Minibinder designs against Streptomyces L-rhamnose mutarotase

The target was L-rhamnose mutarotase from Streptomyces.

Target sequence: MRDFAFTLPIPDERVQELRDLLTEVRRPERISGLARRARHAGYHRERMFVQTGESGSFLIVYLEFDEDTDPLEFQKRLMSYQDEWTAWWDPQYTSFFQGDLAPHAELLFAWDHDE

Starting binder sequence: SRGWLRDALRNTLSVIKRQAEQKRAAGRTTKAEDNERLAEDFADLMEEVMDLYDRGEYEEAIAALEDFLDENPGASLLIKMLTWRAIGIVRLAQ

A model of the two together, with the target as the first chain:
Amino acid sequence: MRDFAFTLPIPDERVQELRDLLTEVRRPERISGLARRARHAGYHRERMFVQTGESGSFLIVYLEFDEDTDPLEFQKRLMSYQDEWTAWWDPQYTSFFQGDLAPHAELLFAWDHDE
Amino acid sequence: SRGWLRDALRNTLSVIKRQAEQKRAAGRTTKAEDNERLAEDFADLMEEVMDLYDRGEYEEAIAALEDFLDENPGASLLIKMLTWRAIGIVRLAQ
Repeated sequence: MRDFAFTLPIPDERVQELRDLLTEVRRPERISGLARRARHAGYHRERMFVQTGESGSFLIVYLEFDEDTDPLEFQKRLMSYQDEWTAWWDPQYTSFFQGDLAPHAELLFAWDHDE
Repeated sequence: SRGWLRDALRNTLSVIKRQAEQKRAAGRTTKAEDNERLAEDFADLMEEVMDLYDRGEYEEAIAALEDFLDENPGASLLIKMLTWRAIGIVRLAQ
């Protein structure tokens, strides 16, 4: 399975803090750390969205795994990879987790136009 | 530098303590109570790991973390992730 997705509820008052964190990670001196971890963990595409509405705010994360990545081992590979970048990132990112993590999203449909 | 590695281990402990405080405010189910008990056990484990780390006993620290995972296959994903993170940090110090 190449596609992995999950959602997290985010406190409305912390959404701007999340935006600021993601803006910082895009800076040239920061983004290379994400790329190194992604290569080790076995994914090559990531999309992160925030959805805000009357029912609250939600972070939506999509990952595309490399062809040979084992989804059952992904979390272990990701978290076992530690360096100075992850020491900066992990405390801030995990501070948004307000309970049991990320229910697995079931992929129901995938289709590519240009195949 | 080993200084930031030790800080990273302490941050792991801080994450689980913060989570426990939030859950106390939110009320409990039986599943949540089991996970809270494991979170307390994990916090105790992390104190031991930090002590082993401070003494340079890295193999012993990793073994304690791996034993915790083996003994608790039903642990929450968060606890498993924090345990794998701690193993990674200690391995980097070796």

All structures were computed, and every verdict on binding came from a prediction of the interface, not a measurement.

Trial 1. Trp4Arg gave a poorer predicted binder than the starting design, which remained the incumbent. In the binder's first helix, Trp4 had rested against the target's Asp83, Glu84 and Ala87. Arginine replaced that packing with a salt bridge to Glu84, while binder Leu92 picked up a contact with target Asp83. Although the patch is acidic, covering it with a broad ring seemed to be worth more than pairing with its charge from this position.

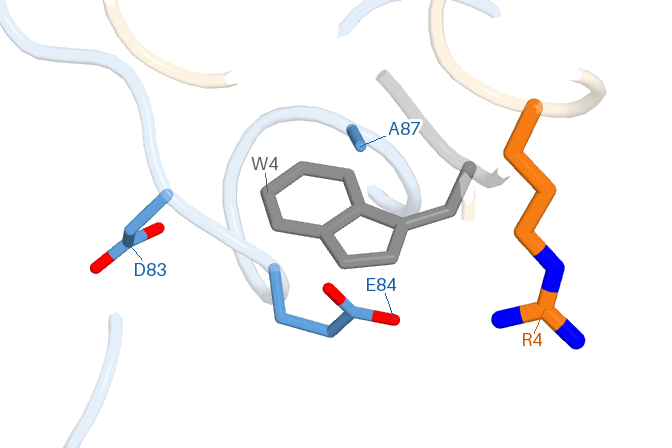
Trp4Arg, with the old side chain in gray, the new one in orange, and target Asp83, Glu84 and Ala87 in blue. Here and below, any dashes link polar atoms that lie close in one sampled model; the description keeps to bonds found in a majority of the models.

Trial 2. Ala8Phe/Leu77Ala ranked far worse than the incumbent and was dropped. Binder Ala8, in the first helix, had only grazed target Ala87, and binder Leu77, in the fourth, had lightly touched target Gln75 and Leu101. The variant could not be placed reliably on the target. Crowding by the new ring or loss of the leucine's nonpolar surface could have been responsible, but the two edits were not separated.

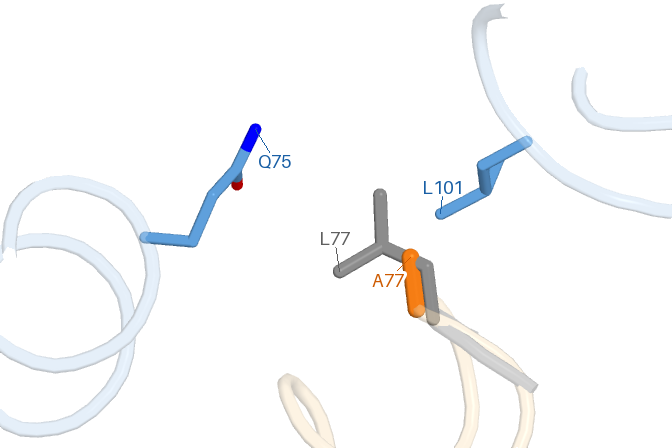
Leu77Ala near target Gln75 and Leu101, with the variant laid onto the earlier design's pose.

Trial 3. Trp84Glu/Arg85Leu was predicted to diminish binding, and the incumbent stayed. In the binder's fourth helix, Trp84 had lain across target Gln75, Lys76 and Met79, while Arg85 had met target Met79 and Gln82 and formed a salt bridge with Asp90. No dependable pose emerged for the variant. The pair removed both an aromatic surface and a charge partner, and either loss might have mattered.

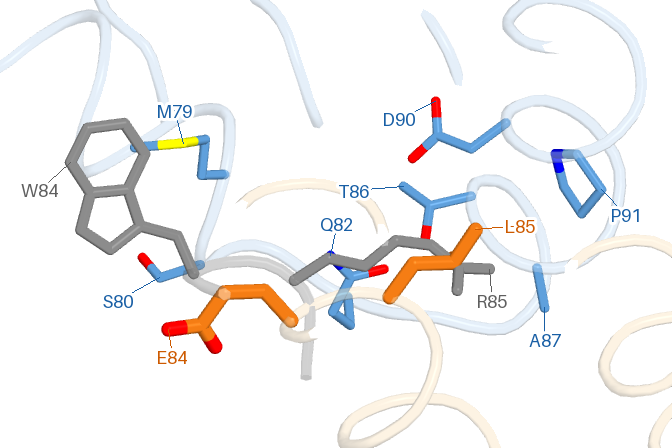
Trp84Glu/Arg85Leu, with target residues including Met79, Gln82 and Asp90.

Trial 4. Asn11Thr made a better predicted binder and became the incumbent. This position in the binder's first helix sat against target Pro91 both before and after the edit, so the contacts did not explain the gain. Threonine's methyl group may simply suit the nonpolar proline ring better than an amide does.

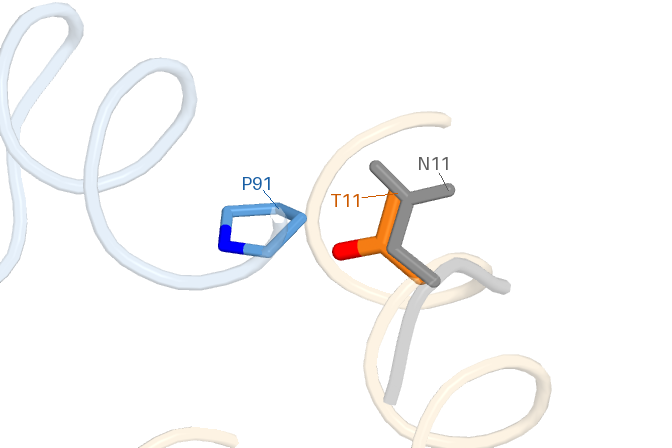
Asn11Thr beside target Pro91.

Trial 5. With Gln19Arg, the design was less likely to bind, by the model, and the edit was not kept. Gln19, in the binder's first helix, had touched target Gly99 and hydrogen-bonded to its backbone. Arginine preserved this and added a hydrogen bond to the backbone of target Phe97 and a salt bridge with Asp100. The contacts alone did not account for the decline, though exposed polar pairs often repay little of the cost of shedding water and fixing a flexible side chain.

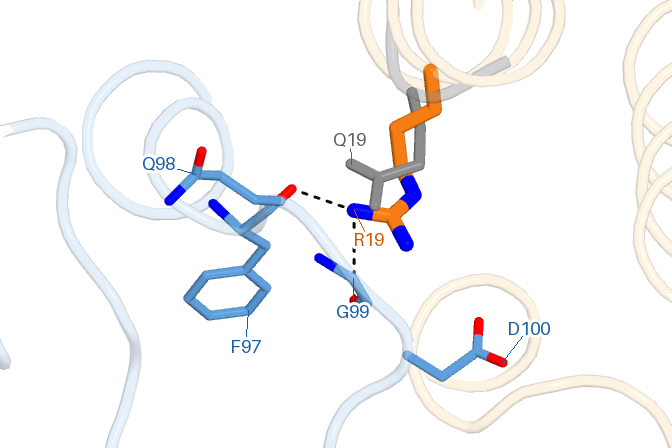
Gln19Arg beside target Phe97, Gln98, Gly99 and Asp100.

Trial 6. Trp4Arg, now made on the incumbent carrying Thr11, ranked worse and was set aside. As in trial 1, the binder traded the ring's contact with target Asp83, Glu84 and Ala87 for a salt bridge to Glu84. Elsewhere, binder Gln19 came against target Gln98. The same outcome in both backgrounds strengthened the inference that the ring's packing was what counted at position 4.

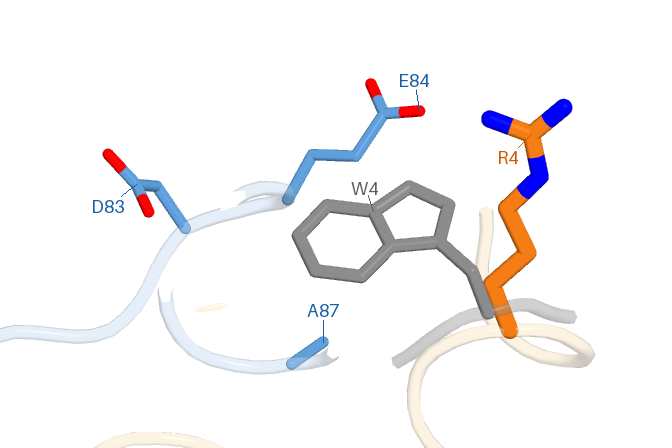
Trp4Arg with target Asp83, Glu84 and Ala87.

Trial 7. Arg18His was predicted to bind worse, so the incumbent kept its arginine. In the binder's first helix, Arg18 had been close to a like charge, the target's Arg14, whereas histidine made no lasting contact with the target. Relieving an apparent repulsion brought no benefit, and the contacts left the reason open. Arginine's longer reach or its greater tendency to form a helix may have played a part.

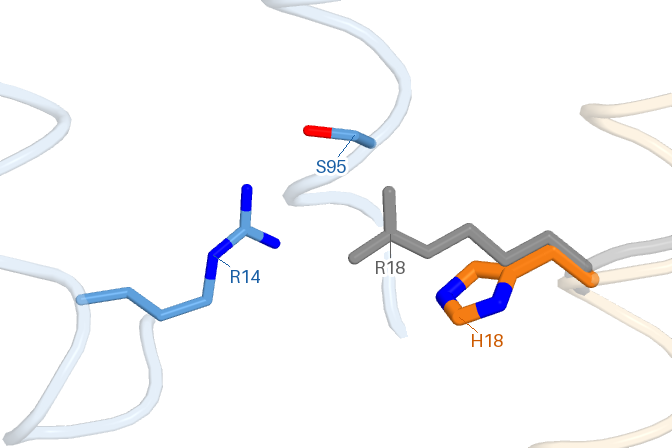
Arg18His near target Arg14 and Ser95.

Trial 8. Arg85Asp produced a far poorer predicted binder and was discarded. The arginine in the binder's fourth helix had stretched along target Met79 and Gln82 and paired with Asp90. With aspartate there, the model found no convincing arrangement of the complex. A short, negative side chain would be expected to give up that packing and repel Asp90, a plausible reason for so large a drop.

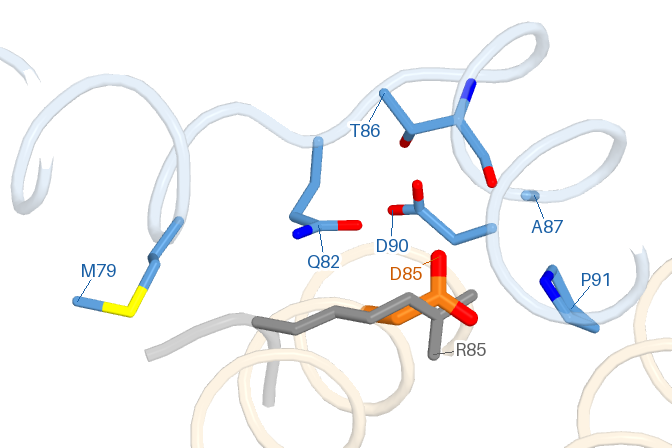
Arg85Asp, with target residues including Met79, Gln82 and Asp90.

Trial 9. Ile89Glu was predicted to diminish binding sharply, leaving the incumbent in place. Binder Ile89, a helical turn beyond Arg85, had leaned on target Gln82, and the variant had no trustworthy pose. Glutamate probably removed useful nonpolar contact while bringing a negative charge toward a region that already held the target's Asp83 and Glu84.

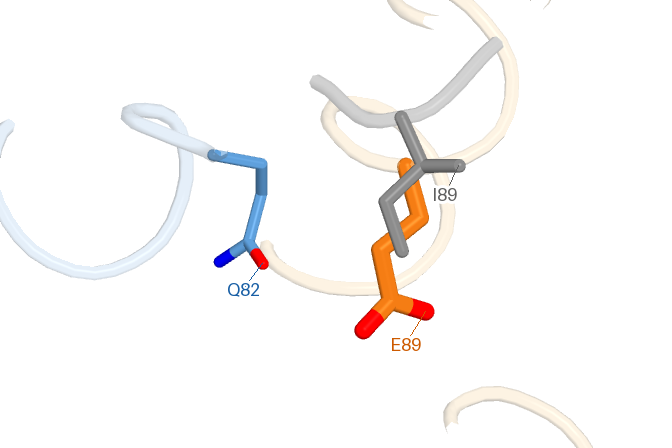
Ile89Glu beside target Gln82.

Trial 10. Leu92Arg ranked far better and joined Thr11 in the new incumbent. Near the end of the binder's fourth helix, leucine had simply rested against target Gln82. Arginine hydrogen-bonded to that residue's backbone, lay against Asp83 and formed a salt bridge with Glu84. Farther off, binder Arg18 and Gln22 gained hydrogen bonds to the backbones of target Phe97 and Gln98, respectively, and binder Ser76 met target Asp100. A long hydrogen-bond donor appeared to suit this acidic stretch, and may have helped seat the rest of the binder.

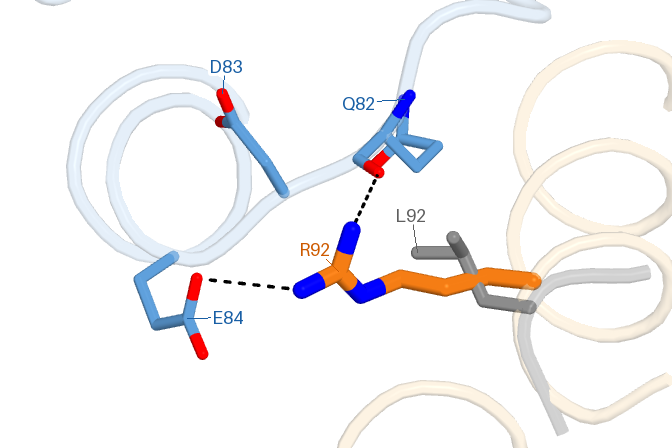
Leu92Arg with target Gln82, Asp83 and Glu84.

Trial 11. Leu45Ala/Ala93Gly was predicted to boost binding, and both edits passed into the incumbent. Neither position 45, in the binder's second helix, nor position 93, in its fourth, held a stable target contact before or after. Binder Trp4 and Arg92 gained packing against target Gln82, while Trp4 lost contact with target Glu84, and binder Leu77 and Leu78 lost backbone hydrogen bonds to target Asp100. The effect was presumably indirect, perhaps a small change in how the binder sat, and could not be assigned to either edit.

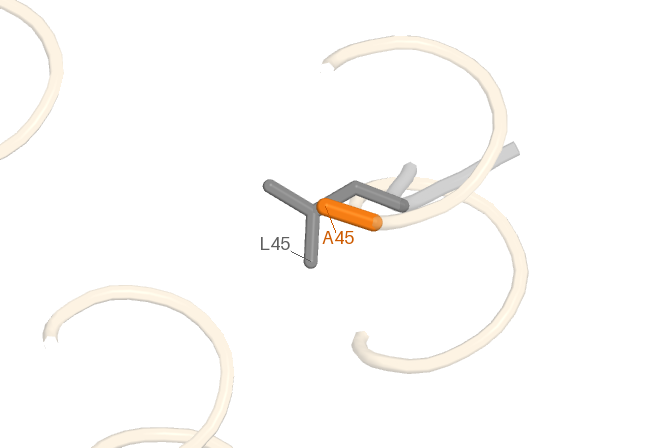
Leu45Ala, with no target residue close enough to be drawn.

Trial 12. Leu77Met left predicted binding about the same, and the incumbent was retained. In the binder's fourth helix, leucine had touched target Leu101, whereas methionine reached target Leu72. Binder Leu82 also gained a contact with target Thr94, and binder Met81 lost its contact with target Gln75. This looked like an even exchange between nonpolar side chains of similar size.

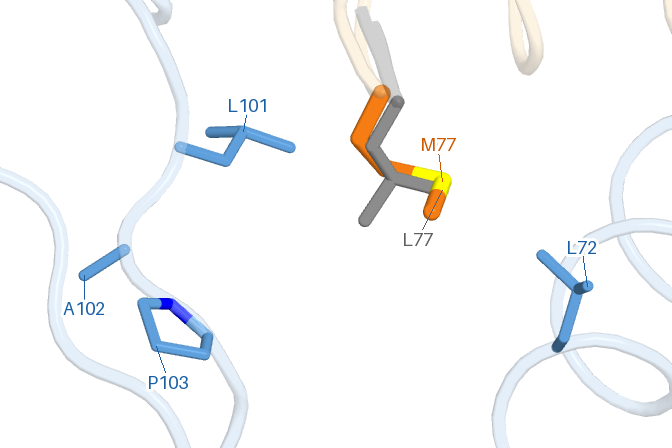
Leu77Met among target Leu72, Leu101, Ala102 and Pro103.

Trial 13. Arg92Gln ranked about level with the incumbent and was not adopted. By this stage binder Arg92 lay against target Gln82 and Asp83 and hydrogen-bonded to the Gln82 backbone, with its salt bridge to Glu84 no longer seen. Glutamine gave up Asp83 but kept both the packing and the hydrogen bond at Gln82. This suggested that reaching the target backbone, which leucine's side chain could not hydrogen-bond to, mattered more here than a positive charge.

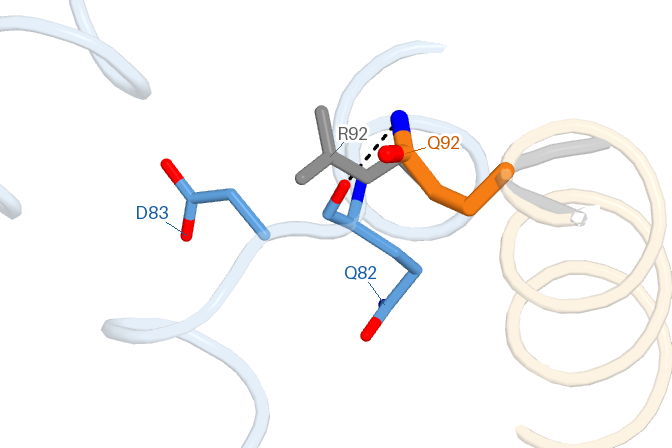
Arg92Gln beside target Gln82 and Asp83.

Trial 14. The Arg85Lys variant was predicted to bind worse and did not replace the incumbent. Like arginine, lysine touched target Met79, Gln82 and Asp90 and formed the salt bridge with Asp90, and it added a hydrogen bond to Gln82. However, binder Trp4 and Arg92 lost their packing against target Gln82, with Trp4 returning to target Glu84. Charge alone was apparently not enough; arginine's longer side chain and flat guanidinium group may have held the neighboring contacts in better register.

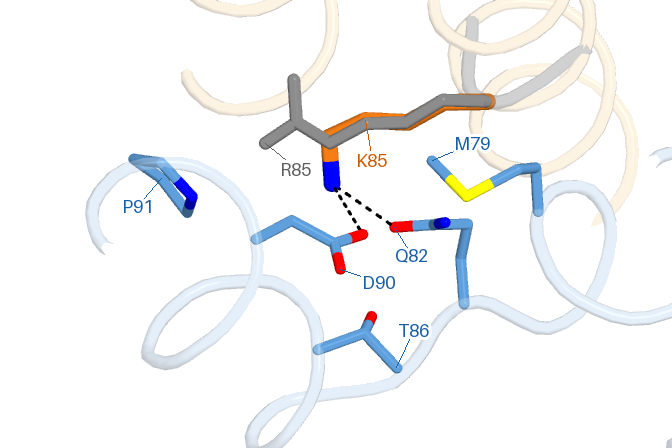
Arg85Lys with target Met79, Gln82, Thr86, Asp90 and Pro91.

Trial 15. Arg85His made the design far less likely to bind, by the model, and was rejected. Histidine still met target Met79, Gln82 and Asp90 and hydrogen-bonded to Gln82 and Asp90, but the salt bridge was gone. Target Gln75 exchanged binder Met81 for Leu77 as a partner, and binder Trp84 lost touch with target Leu72. Histidine is shorter than arginine and mostly uncharged, so this result, alongside the lysine one, suggested that position 85 needed both charge and reach.

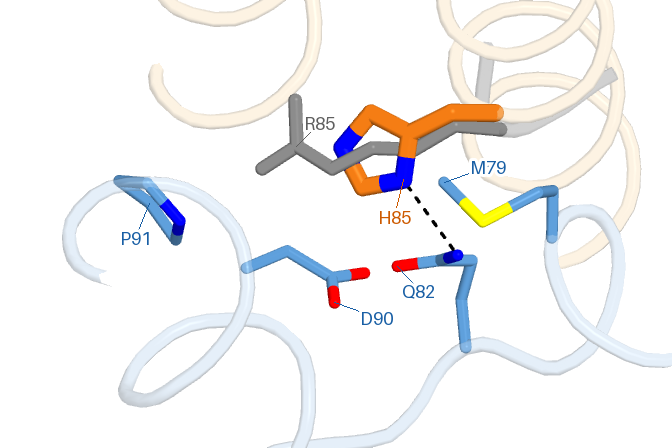
Arg85His with target Met79, Gln82, Asp90 and Pro91.

Trial 16. Gly88His ranked far worse, and the incumbent stood. Gly88, in the binder's fourth helix, had just brushed target Ser80 and Gln82, and the variant's position on the target was uncertain. Glycine's slight contact need not have meant spare room. The helix probably passed too close to the target here to accommodate a ring.

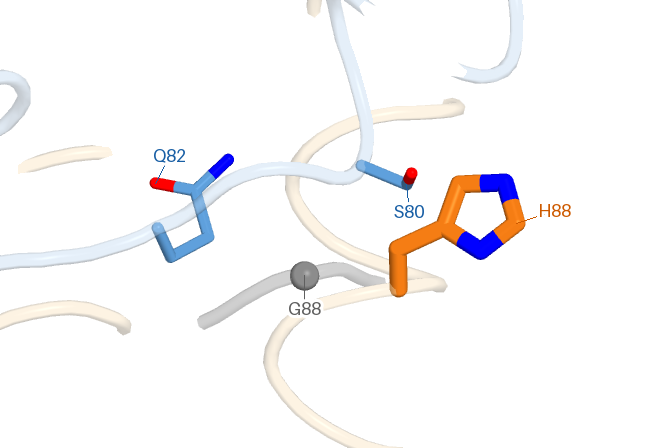
Gly88His near target Ser80 and Gln82.

Trial 17. Leu78Phe was about as likely to bind as the incumbent, by the model, so leucine stayed. In the binder's fourth helix, Leu78 had sat against target Phe97. Phenylalanine kept that contact, extended to target Thr94 and made a backbone hydrogen bond with target Asp100. The site seemed to tolerate a larger nonpolar side chain without rewarding the added contacts.

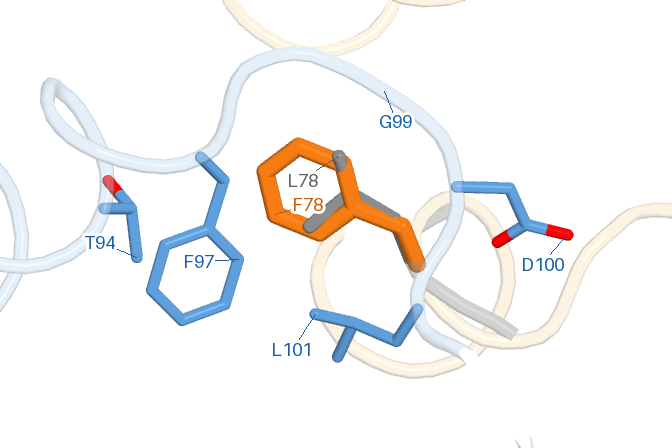
Leu78Phe, with target residues including Thr94, Phe97 and Asp100.

Trial 18. Arg91Gln/Arg92Leu yielded a poorer predicted binder and was not carried forward. In the binder's fourth helix, position 91 only skimmed target Ser80 with either side chain. Leu92 still touched target Gln82 but lacked arginine's hydrogen bond to its backbone and the contact with Asp83. Binder Leu77 gained a backbone hydrogen bond to target Asp100, and binder Trp84 lost target Leu72. The missing bond at position 92 was a likely cause, in line with trials 10 and 13, though a contribution from Arg91Gln could not be excluded.

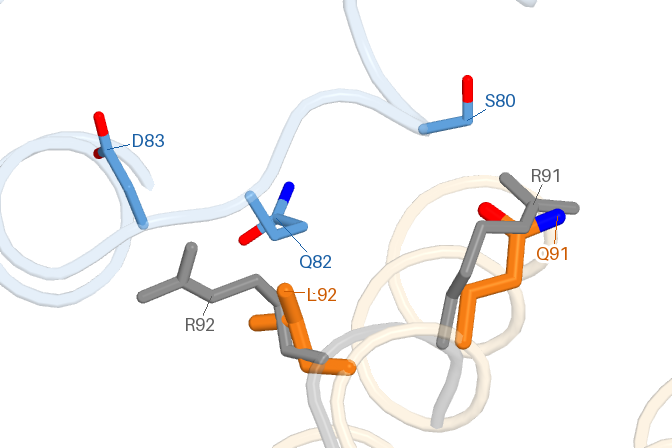
Arg91Gln/Arg92Leu beside target Ser80, Gln82 and Asp83.

The best design overall was the incumbent from trial 11, carrying Asn11Thr/Leu45Ala/Leu92Arg/Ala93Gly. It was a far better predicted binder than the starting design, and its interface was modelled with confidence.

Final binder sequence: SRGWLRDALRTTLSVIKRQAEQKRAAGRTTKAEDNERLAEDFADAMEEVMDLYDRGEYEEAIAALEDFLDENPGASLLIKMLTWRAIGIVRRGQ

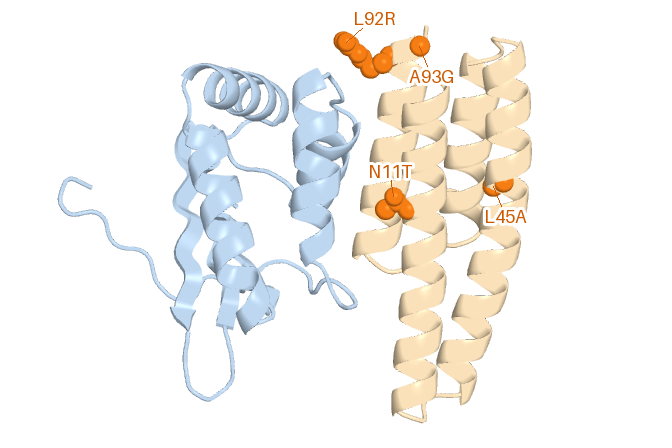
The whole final complex, with the target in pale blue, the binder in pale orange, and the side chains that differ from the start as orange spheres.

Against this target, the predictions favored an interface carried mainly by the binder's fourth helix. Arginine at position 85, lying along target Met79 and Gln82 and paired with Asp90, was preferred to every replacement tried, even lysine. Nearby, they favored tiny glycine at 88, nonpolar isoleucine at 89, and a long hydrogen-bond donor at 92, either arginine or glutamine, to reach the backbone of target Gln82. Binder Leu77, Leu78, Met81 and Trp84 supplied a nonpolar face for target Leu72, Gln75, Lys76, Met79, Phe97 and Leu101, with methionine tolerated at binder position 77 and phenylalanine at 78.

On the binder's first helix, the predictions favored tryptophan at 4, covering target Gln82, Asp83 and Ala87, along with threonine at 11 and glutamine at 19. Binder Arg18 and Gln22 provided long polar side chains that hydrogen-bonded to the target's loop backbone at Phe97 and Gln98. The predictions disfavored acidic residues at binder positions 85 and 89, a bulky ring at 88, histidine at 18, and arginine at 4 or 19, where a new salt bridge came with poorer predicted binding.